# Fitting a nanobody to a helical face of a DIP1984 family protein

The target is a DIP1984 family protein from Corynebacterium, and the surface covered here is built from helices. Nonpolar side chains form patches along it, with arginines, lysines and aspartates around them and a few polar amides between. A binder therefore has to fill greasy spots while matching charges and hydrogen bonds close by.

The binder is a nanobody, a single antibody domain that makes contact through three loops (CDR1, CDR2 and CDR3) and part of its framework. Structures and outcomes alike are computed, not measured: each effect on binding is a call based on how a structure prediction model scored the interface. Numbering runs sequentially along each chain shown.

Target: MKLAEALYERADLQRRLSMLSVRIKELAQVQEGDTPPEDPEKLLLEYGKLNRRLEALVAKINKVNATSLFDKSRTITDILALRDRLKRDFDLYNELADAAARQTVRWTRSEVKLEATVSVEKLREKANEIAKELRAVDVRVQELNWQIECD

Starting nanobody: QVQLQESGGGSVQAGGSLTLSCAASGYTNNDYSIGWFRQAPGKENEGVAAIIILTGTTTYADSVKGRFTISRDNAKDTVYLRMNSLKPEDTAIYYCASNGFFNDSSNEFAYWGQGTQVTVSS

Predicted starting complex, target first:
Amino acid sequence: MKLAEALYERADLQRRLSMLSVRIKELAQVQEGDTPPEDPEKLLLEYGKLNRRLEALVAKINKVNATSLFDKSRTITDILALRDRLKRDFDLYNELADAAARQTVRWTRSEVKLEATVSVEKLREKANEIAKELRAVDVRVQELNWQIECD
Amino acid sequence: QVQLQESGGGSVQAGGSLTLSCAASGYTNNDYSIGWFRQAPGKENEGVAAIIILTGTTTYADSVKGRFTISRDNAKDTVYLRMNSLKPEDTAIYYCASNGFFNDSSNEFAYWGQGTQVTVSS
Repeated sequence: MKLAEALYERADLQRRLSMLSVRIKELAQVQEGDTPPEDPEKLLLEYGKLNRRLEALVAKINKVNATSLFDKSRTITDILALRDRLKRDFDLYNELADAAARQTVRWTRSEVKLEATVSVEKLREKANEIAKELRAVDVRVQELNWQIECD
Repeated sequence: QVQLQESGGGSVQAGGSLTLSCAASGYTNNDYSIGWFRQAPGKENEGVAAIIILTGTTTYADSVKGRFTISRDNAKDTVYLRMNSLKPEDTAIYYCASNGFFNDSSNEFAYWGQGTQVTVSS
């Protein structure tokens, strides 16, 4: 299967396990003299089968991410680390620009006004540059996800 | 708390069009993804399309490329799946879901909607 299909199957297995977990817990007790509408031990076996399938799929995805090249020198795992750094920088530049742009006048005992110590415009420009790089990374990763085999 | 709600399902003739909506609430930032899955009777769930909210990057399964378009309203927390040239094999319950579509190694929790039925008749 393609890596993209493996990622989708991982999400579906997580959903199926969550739903099955709820069903099993709902059957933990019944009224004295009653039988449960489903056999909880059979559902536990099904849960175990799905959970082992998820384990195997996650291990396969992680190995493929770690060994597949994004470019000449970097793996998908390397690019995920880069993406996380870019996201943190993007957030900081925007949050700092927001903090510096706030027009809040507080009366202090000295009645001083607050003023910005940084250029809001330059910070927004930096954030926009990072957003372009993030988009380029995401476009290429999604292209690769449909090309890379996840066996 | 994150919540997803699908709408826009219904019945159409083959060759027709429908647009599905996924309303997402409870997110505090735009660092997430939304995808569409479908489950036909007697078949396993399959991924259809996804969008990365932060970057607007889209991806499509081969079976729907050129016929389906996923998009997001810039001003709303709503994702759309426009389905054109519908075929009987597109008949399924369609679900929107968040996260779990990306290459990270995390145990990222996926949130799922309740589903909406799409029926395409010959």

In the starting model, CDR2 lies along target residues Lys87, Leu134, Arg135, Asp138 and Gln142. CDR3 reaches Tyr8, Arg10, Asn65, Ile76, Leu80, Arg83 and Asn145. The framework adds contacts of its own, including a salt bridge from binder Glu44 to target Arg53. This was the first running best.

1. The first design carried two neighboring CDR3 changes, p.Phe101Ala and p.Phe102Ile. Phe101 had packed against target Tyr8, while Phe102 lay on Arg83 and made a backbone hydrogen bond to Arg10. Predicted binding was essentially unchanged, so the running best stayed. Ala101 still met Tyr8 and Ile102 kept the backbone bond, though its packing on Arg83 was gone. The surviving contacts probably explain the small effect.

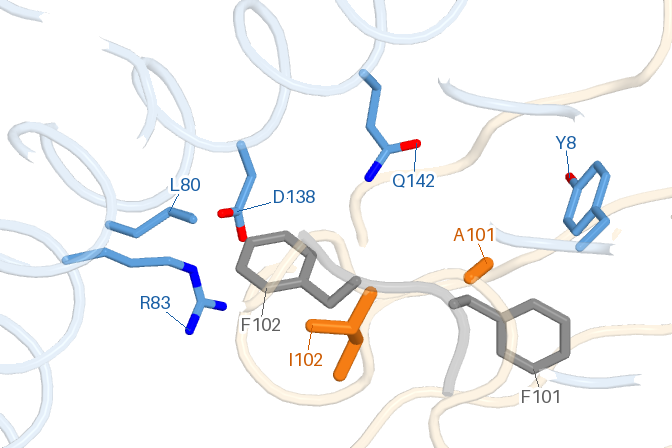
Binder changes p.Phe101Ala and p.Phe102Ile near target Tyr8, Leu80 and Arg83, with old side chains gray, new ones orange and target residues blue. Throughout, dashed lines are the polar contacts of just the one model drawn; some don't hold up in repeat predictions, and the text doesn't count them.

2. Next came p.Asn103Ser and p.Asp104Phe, also in CDR3. Asn103 had hydrogen-bonded to target Asn65 and Asn145 and packed on Ile76 and Leu80; Asp104 had offered a backbone hydrogen bond to Arg10. This design ranked far lower than the running best, which was kept. The model gave no reliable placement for either new residue. Serine is shorter than asparagine and lacks its amide, which may have cost contacts, but the two changes cannot be separated.

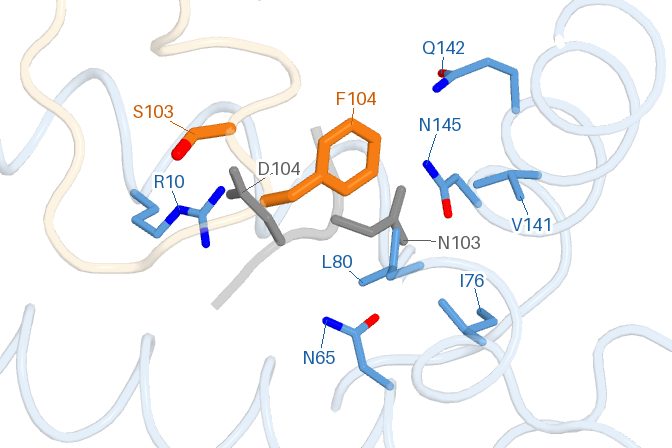
Binder changes p.Asn103Ser and p.Asp104Phe laid onto the earlier pose, near target Asn65, Ile76, Leu80 and Asn145.

3. The third design combined p.Gly100Arg and p.Ser105Asp in CDR3. Gly100 sat at the edge of target Leu7 and Ala11, and Ser105 only grazed Asn62. The pair underperformed the running best in silico and was dropped. Neither new side chain could be placed with confidence. A large, charged arginine beside small or nonpolar target residues is a plausible problem, although the aspartate may have contributed.

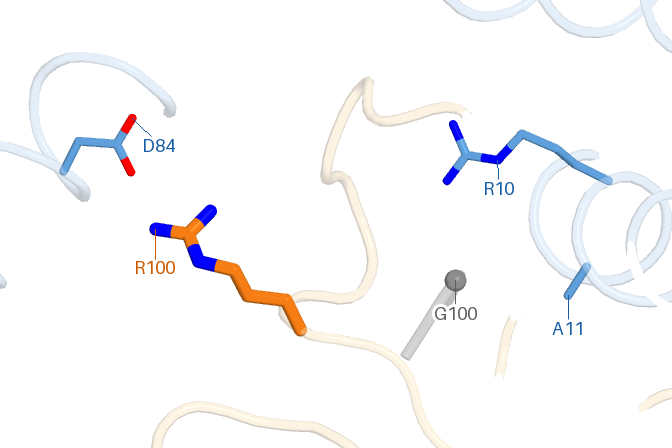
Binder change p.Gly100Arg laid onto the earlier pose, near target Arg10, Ala11 and Asp84.

4. Here p.Ile52Ala in CDR2 was paired with p.Asn103Leu in CDR3. Ile52 had packed on target Asp138, and Asn103 held its hydrogen bonds to Asn65 and Asn145. The calculation strongly disfavored the pair, leaving the running best in place. With the new interface poorly defined, no replacement contacts can be read. Leucine cannot make side-chain hydrogen bonds, a likely loss between two target asparagines; how much the smaller Ala52 mattered is unknown.

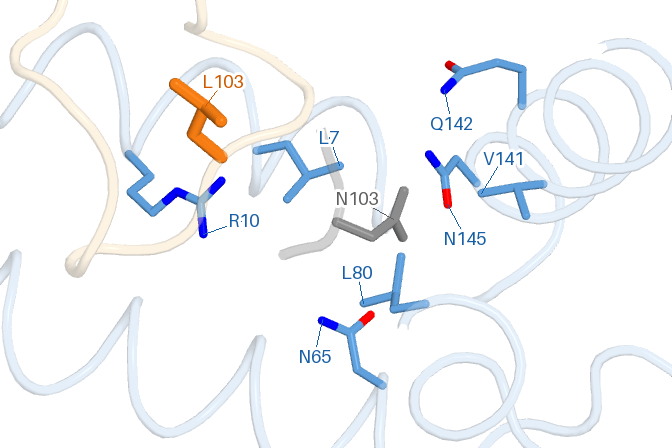
Binder change p.Asn103Leu laid onto the earlier pose, near target Asn65, Leu80 and Asn145.

5. This design joined p.Thr57Asn in CDR2 to p.Ser105Gln in CDR3. Thr57 had packed on target Asp138 and Val139, while Ser105 had only a marginal contact with Asn62. Predicted binding was greatly reduced, and the running best remained. The model did not settle on where the new residues go. Asparagine lacks threonine's methyl group, which may suit Val139 less well, but glutamine at 105 could share the blame.

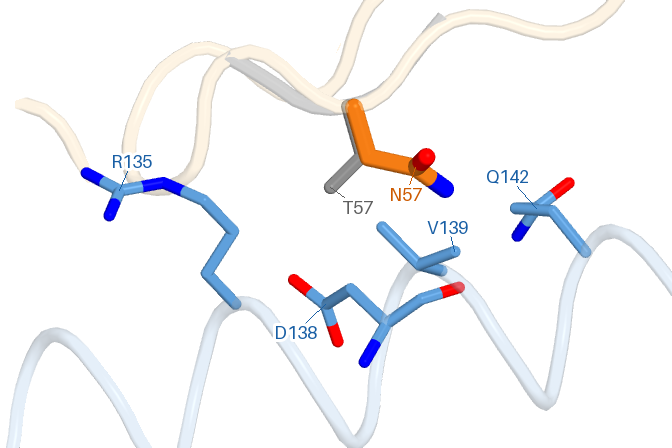
Binder change p.Thr57Asn laid onto the earlier pose, near target Asp138, Val139 and Gln142.

6. Two adjacent CDR2 changes followed: p.Leu54Tyr and p.Thr55Ser. Leu54 had packed on target Lys87. Thr55 had been busier, packing on Leu134 and Arg135, making a backbone hydrogen bond to Arg135 and a side-chain one to Asp138. The design ranked lower than the running best and was not carried forward. Its contacts were too uncertain to interpret. Serine retains the hydroxyl but not the methyl, so lost packing is one possible reason; the bulkier tyrosine is another.

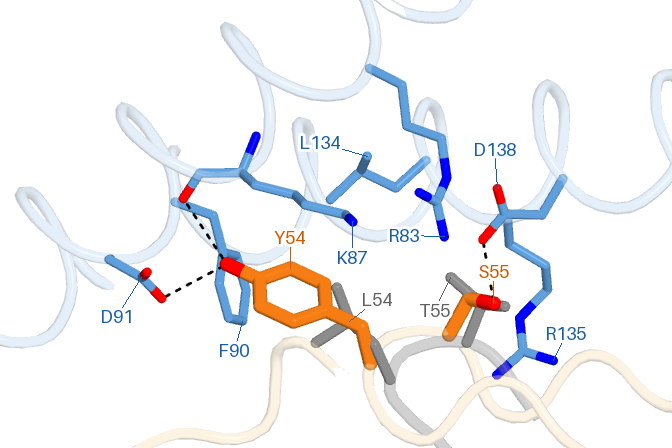
Binder changes p.Leu54Tyr and p.Thr55Ser near target Lys87, Leu134, Arg135 and Asp138.

7. The seventh design placed p.Thr55Arg in CDR2 alongside p.Phe102Trp in CDR3. Thr55 had the contacts with target Leu134, Arg135 and Asp138 just described; Phe102 packed on Arg83 and bonded to Arg10 through its backbone. In silico it fell far short of the running best, which stood. Neither substitution received a dependable position. Arginine is much larger than threonine and shares its charge with nearby Arg135, a possible source of strain, while the effect of the larger Trp102 remains unresolved.

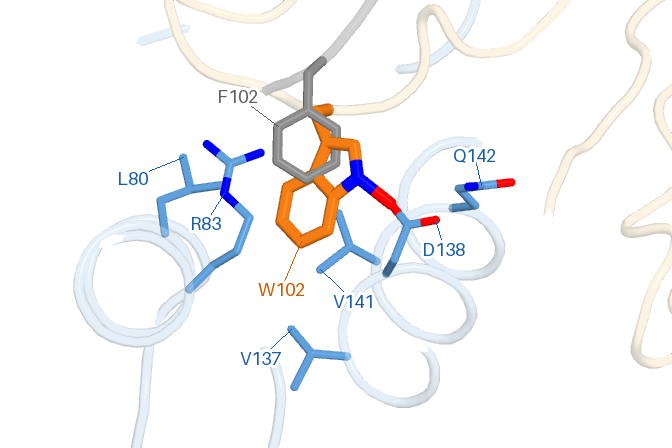
Binder change p.Phe102Trp near target Leu80, Arg83, Asp138 and Val141.

8. Another pair spanned the two loops, with p.Thr55Asp in CDR2 and p.Phe101Met in CDR3. Thr55 had hydrogen-bonded to target Asp138, and Phe101 packed on Tyr8. The design ranked far below the running best and was set aside. No trustworthy contacts emerged for the new residues. Aspartate would bring a second negative charge close to Asp138, so repulsion is a reasonable suspicion, though methionine's share is untested.

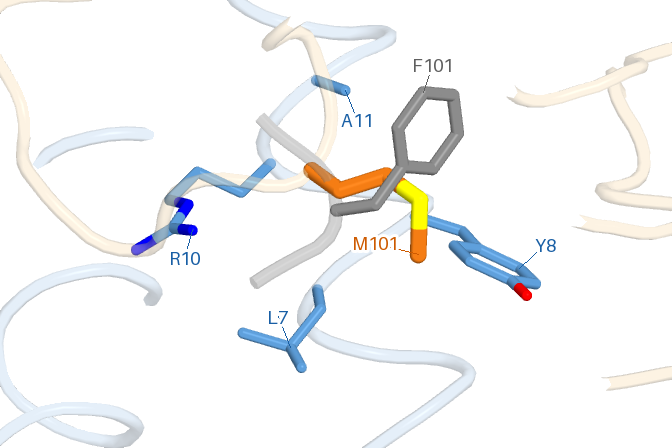
Binder change p.Phe101Met laid onto the earlier pose, near target Leu7, Tyr8 and Arg10.

9. This design had p.Leu54Lys in CDR2 and p.Asn103Asp in CDR3. Leu54 packed on target Lys87; Asn103 bonded to Asn65 and Asn145. The calculation disfavored the combination by a wide margin, and the running best held. The modelled interface was too unsure to show what replaced those contacts. Lys54 would sit near a target lysine of like charge, and Asp103 swaps a neutral amide for a negative group; either could hurt.

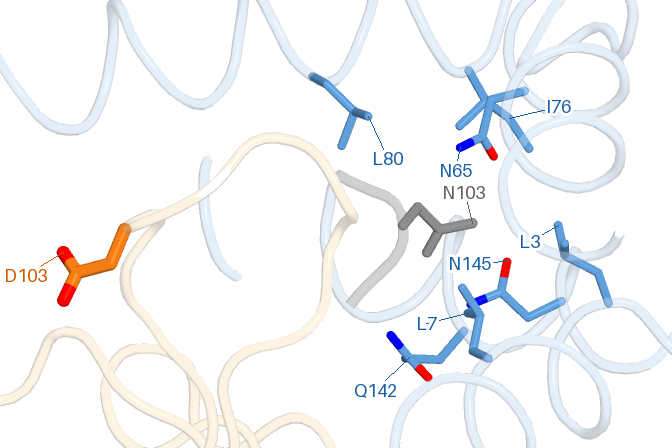
Binder change p.Asn103Asp laid onto the earlier pose, near target Asn65, Ile76, Leu80 and Asn145.

10. Changes p.Asp31Glu in CDR1 and p.Thr55Ile in CDR2 came together next. Asp31 was only at the fringe of target Lys87, whereas Thr55 packed on Leu134 and Arg135 and hydrogen-bonded to Asp138. Predicted binding was reduced, so the design was not kept. Where the two side chains settle is unclear. Isoleucine has no hydroxyl to bond with Asp138, which probably counted against it, while Glu31 keeps the original charge.

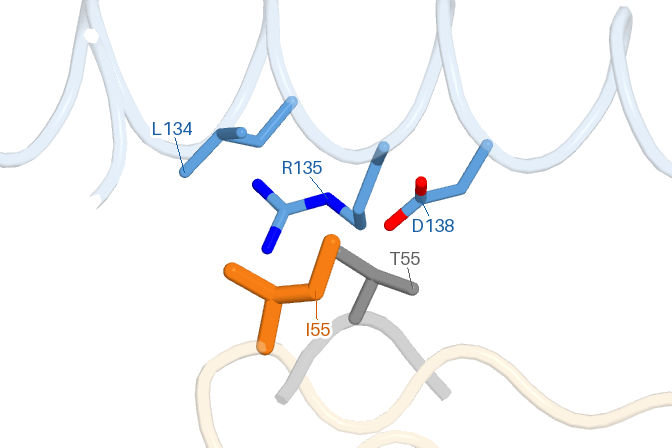
Binder change p.Thr55Ile near target Leu134, Arg135 and Asp138.

11. Both CDR3 phenylalanines were replaced again, this time by p.Phe101Lys and p.Phe102Gly. They had packed on target Tyr8 and Arg83 respectively, with a backbone hydrogen bond from Phe102 to Arg10. This design ranked far lower than the running best and was discarded. The model left both residues without a credible placement. Since alanine and isoleucine were tolerated here together, losing the aromatic rings alone is not a sufficient explanation; added charge at 101 or the missing side chain at 102 may matter.

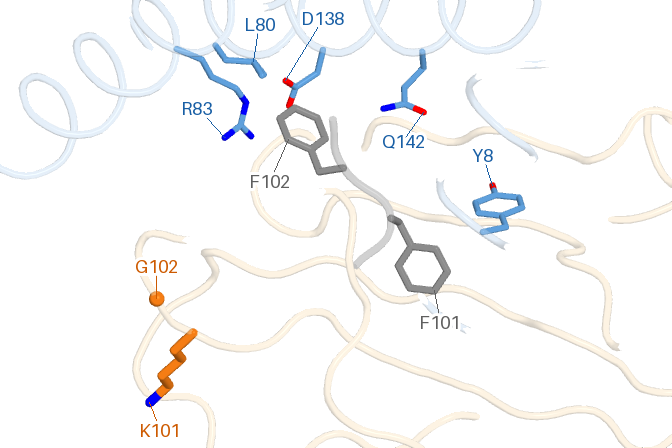
Binder changes p.Phe101Lys and p.Phe102Gly laid onto the earlier pose, near target Tyr8, Leu80 and Arg83.

12. The next design altered CDR1 with p.Asp31Tyr and CDR2 with p.Leu54Thr. Both original residues faced target Lys87, Asp31 marginally and Leu54 by packing. It performed far worse than the running best in silico, which was retained. No firm new contacts were resolved. Tyrosine removes a negative charge near a lysine, and threonine is smaller than leucine; both are plausible losses.

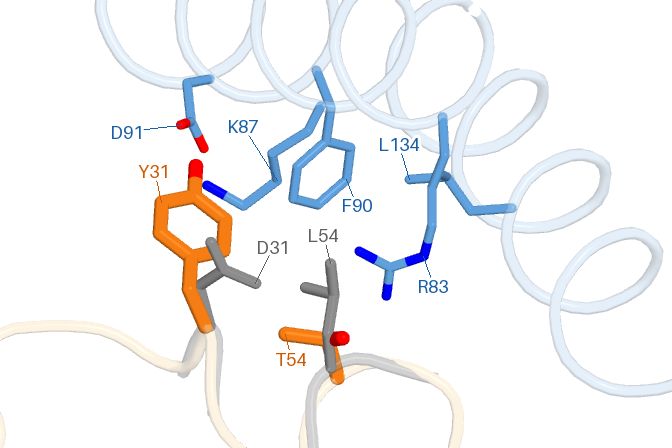
Binder changes p.Asp31Tyr and p.Leu54Thr laid onto the earlier pose, near target Arg83, Lys87 and Leu134.

13. Two CDR3 positions without steady target contacts were changed in this design: p.Asn99Gly and p.Phe109Tyr. It outperformed the running best in silico and took its place. Tyr109 now packed on target Ala11 and made a backbone hydrogen bond to Gln14, while Gly99 still touched nothing steadily. Ser105 gained a backbone hydrogen bond to Arg10, but the Glu44 salt bridge to Arg53 disappeared. The new contacts at 109 may explain the gain, though Gly99 could have helped indirectly.

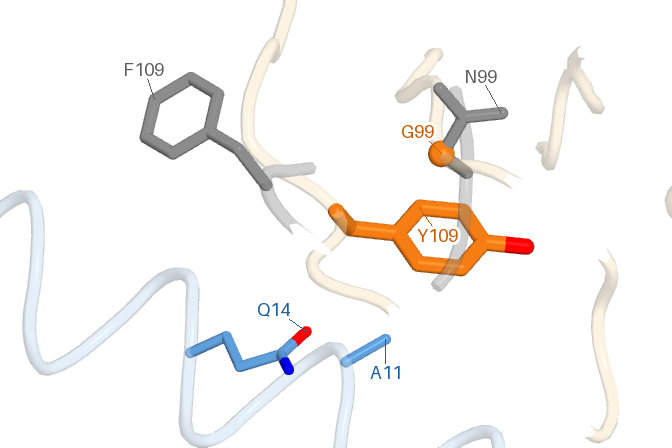
Binder changes p.Asn99Gly and p.Phe109Tyr near target Ala11 and Gln14.

14. Built on that design, this one carried p.Ala50Gln in CDR2 and p.Phe102Tyr in CDR3. Ala50 had barely reached target Tyr8, and Phe102 now kept only its backbone hydrogen bond to Arg10. Predicted binding improved, making this the new running best. Gln50 hydrogen-bonded to Gln142. Tyr102 packed on Leu80, Arg83, Asp138 and Val141 and also hydrogen-bonded to Asp138. These polar side chains plausibly outweighed two lost hydrogen bonds, from Thr59 to Trp146 and from Ser105 to Arg10, but their separate shares are unknown.

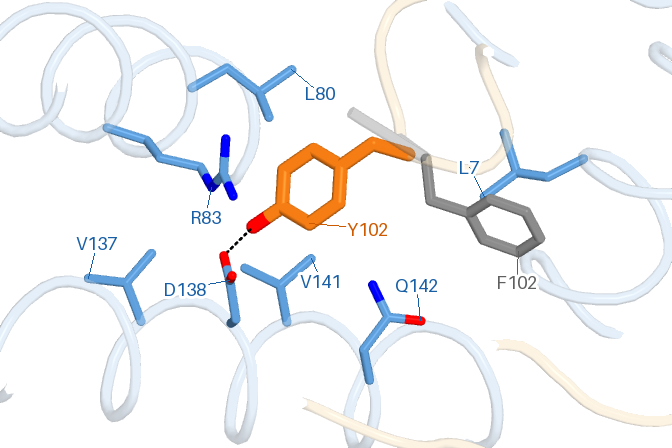
Binder change p.Phe102Tyr near target Leu80, Arg83, Asp138 and Val141.

15. Two CDR2 threonines were then changed through p.Thr55Asp and p.Thr57Gln. Thr55 packed on target Leu134, Arg135 and Asp138 and hydrogen-bonded to the latter two; Thr57 packed on Asp138 and Val139. The result ranked far lower, and the running best was unchanged. The model offered no clear arrangement for either replacement. Negative charge near Asp138 is again a likely liability, with the longer Gln57 a possible second one.

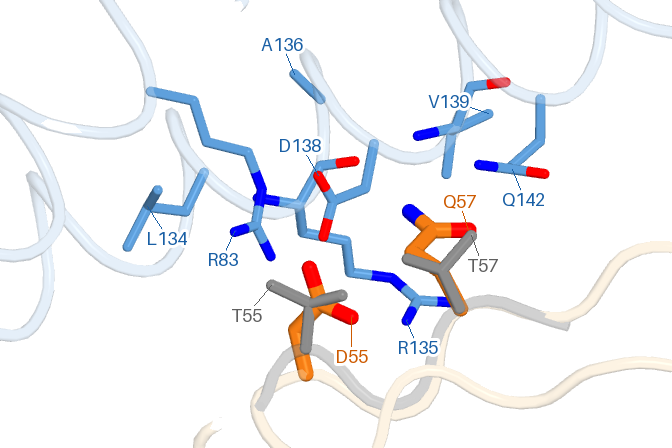
Binder changes p.Thr55Asp and p.Thr57Gln laid onto the earlier pose, near target Arg135, Asp138 and Val139.

16. This design restored the original residue at one CDR3 position with p.Tyr102Phe and added p.Ser105Pro. Tyr102 had its broad packing and the hydrogen bond to target Asp138; Ser105 only brushed Arg10 and Asn62. The pair was favored by the calculation and became the running best. Phe102 packed on Leu7 and Tyr8, retaining its backbone bond to Arg10, and Pro105 packed on Leu80. Phe101 gained contacts with Leu80 and Arg83, and Thr59 again bonded to Trp146. Greater nonpolar contact may have offset the lost hydroxyl, but neither change was isolated.

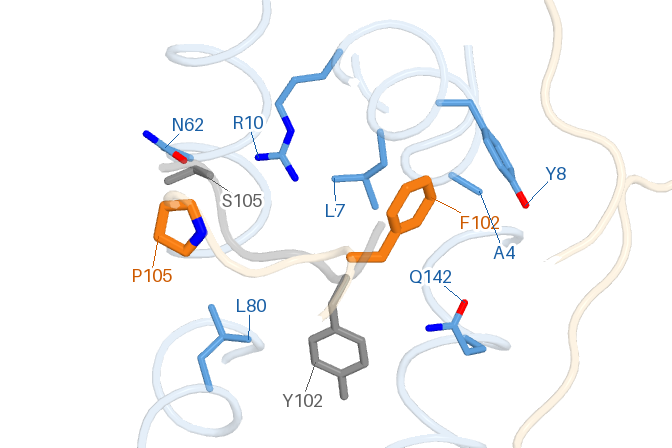
Binder changes p.Tyr102Phe and p.Ser105Pro near target Leu7, Tyr8, Arg10 and Leu80.

That last design was the overall best, and it ranked far higher than the starting nanobody. It differs from the start by p.Ala50Gln, p.Asn99Gly, p.Ser105Pro and p.Phe109Tyr.

Final nanobody: QVQLQESGGGSVQAGGSLTLSCAASGYTNNDYSIGWFRQAPGKENEGVAQIIILTGTTTYADSVKGRFTISRDNAKDTVYLRMNSLKPEDTAIYYCASGGFFNDPSNEYAYWGQGTQVTVSS

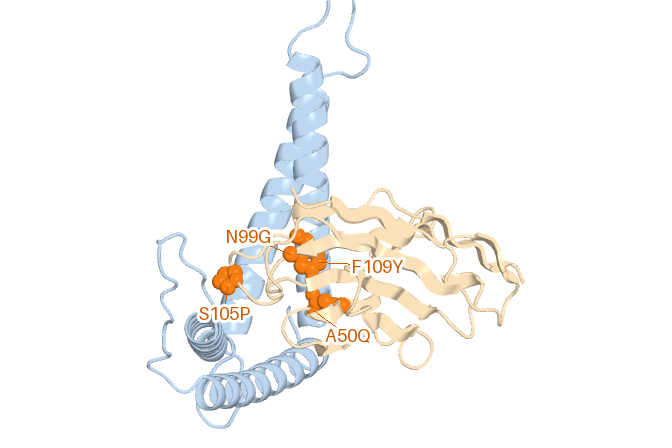
The whole final complex, with the target pale blue, the binder pale orange and the side chains that differ from the start shown as orange spheres.

What does this target want from a binder? The predictions favor a CDR2 that keeps Thr55 and Thr57 against target Leu134, Arg135, Asp138 and Val139. Thr55 supplies both a hydroxyl and a methyl, and every replacement tried there ranked lower, always with a second change present. Aspartate beside Asp138 looks especially risky. Leu54 suits the side of Lys87 better than the tyrosine, lysine or threonine tried, with the same caveat.

In CDR3, Asn103 appears to be an anchor: its neutral amide meets Asn65 and Asn145, and designs with serine, leucine or aspartate there all fell far behind. Positions 101 and 102 are more forgiving. Nonpolar or aromatic residues can work, but success depends on their partners, and the lysine-glycine pair fared badly. Position 105 seems to prefer a compact, nonpolar proline facing Leu80 over aspartate or glutamine, while Tyr109 fits beside Ala11 and Gln50 can reach Gln142. Because changes always came in pairs, these are leads to test one at a time, and whether any of these designs truly binds is still unknown.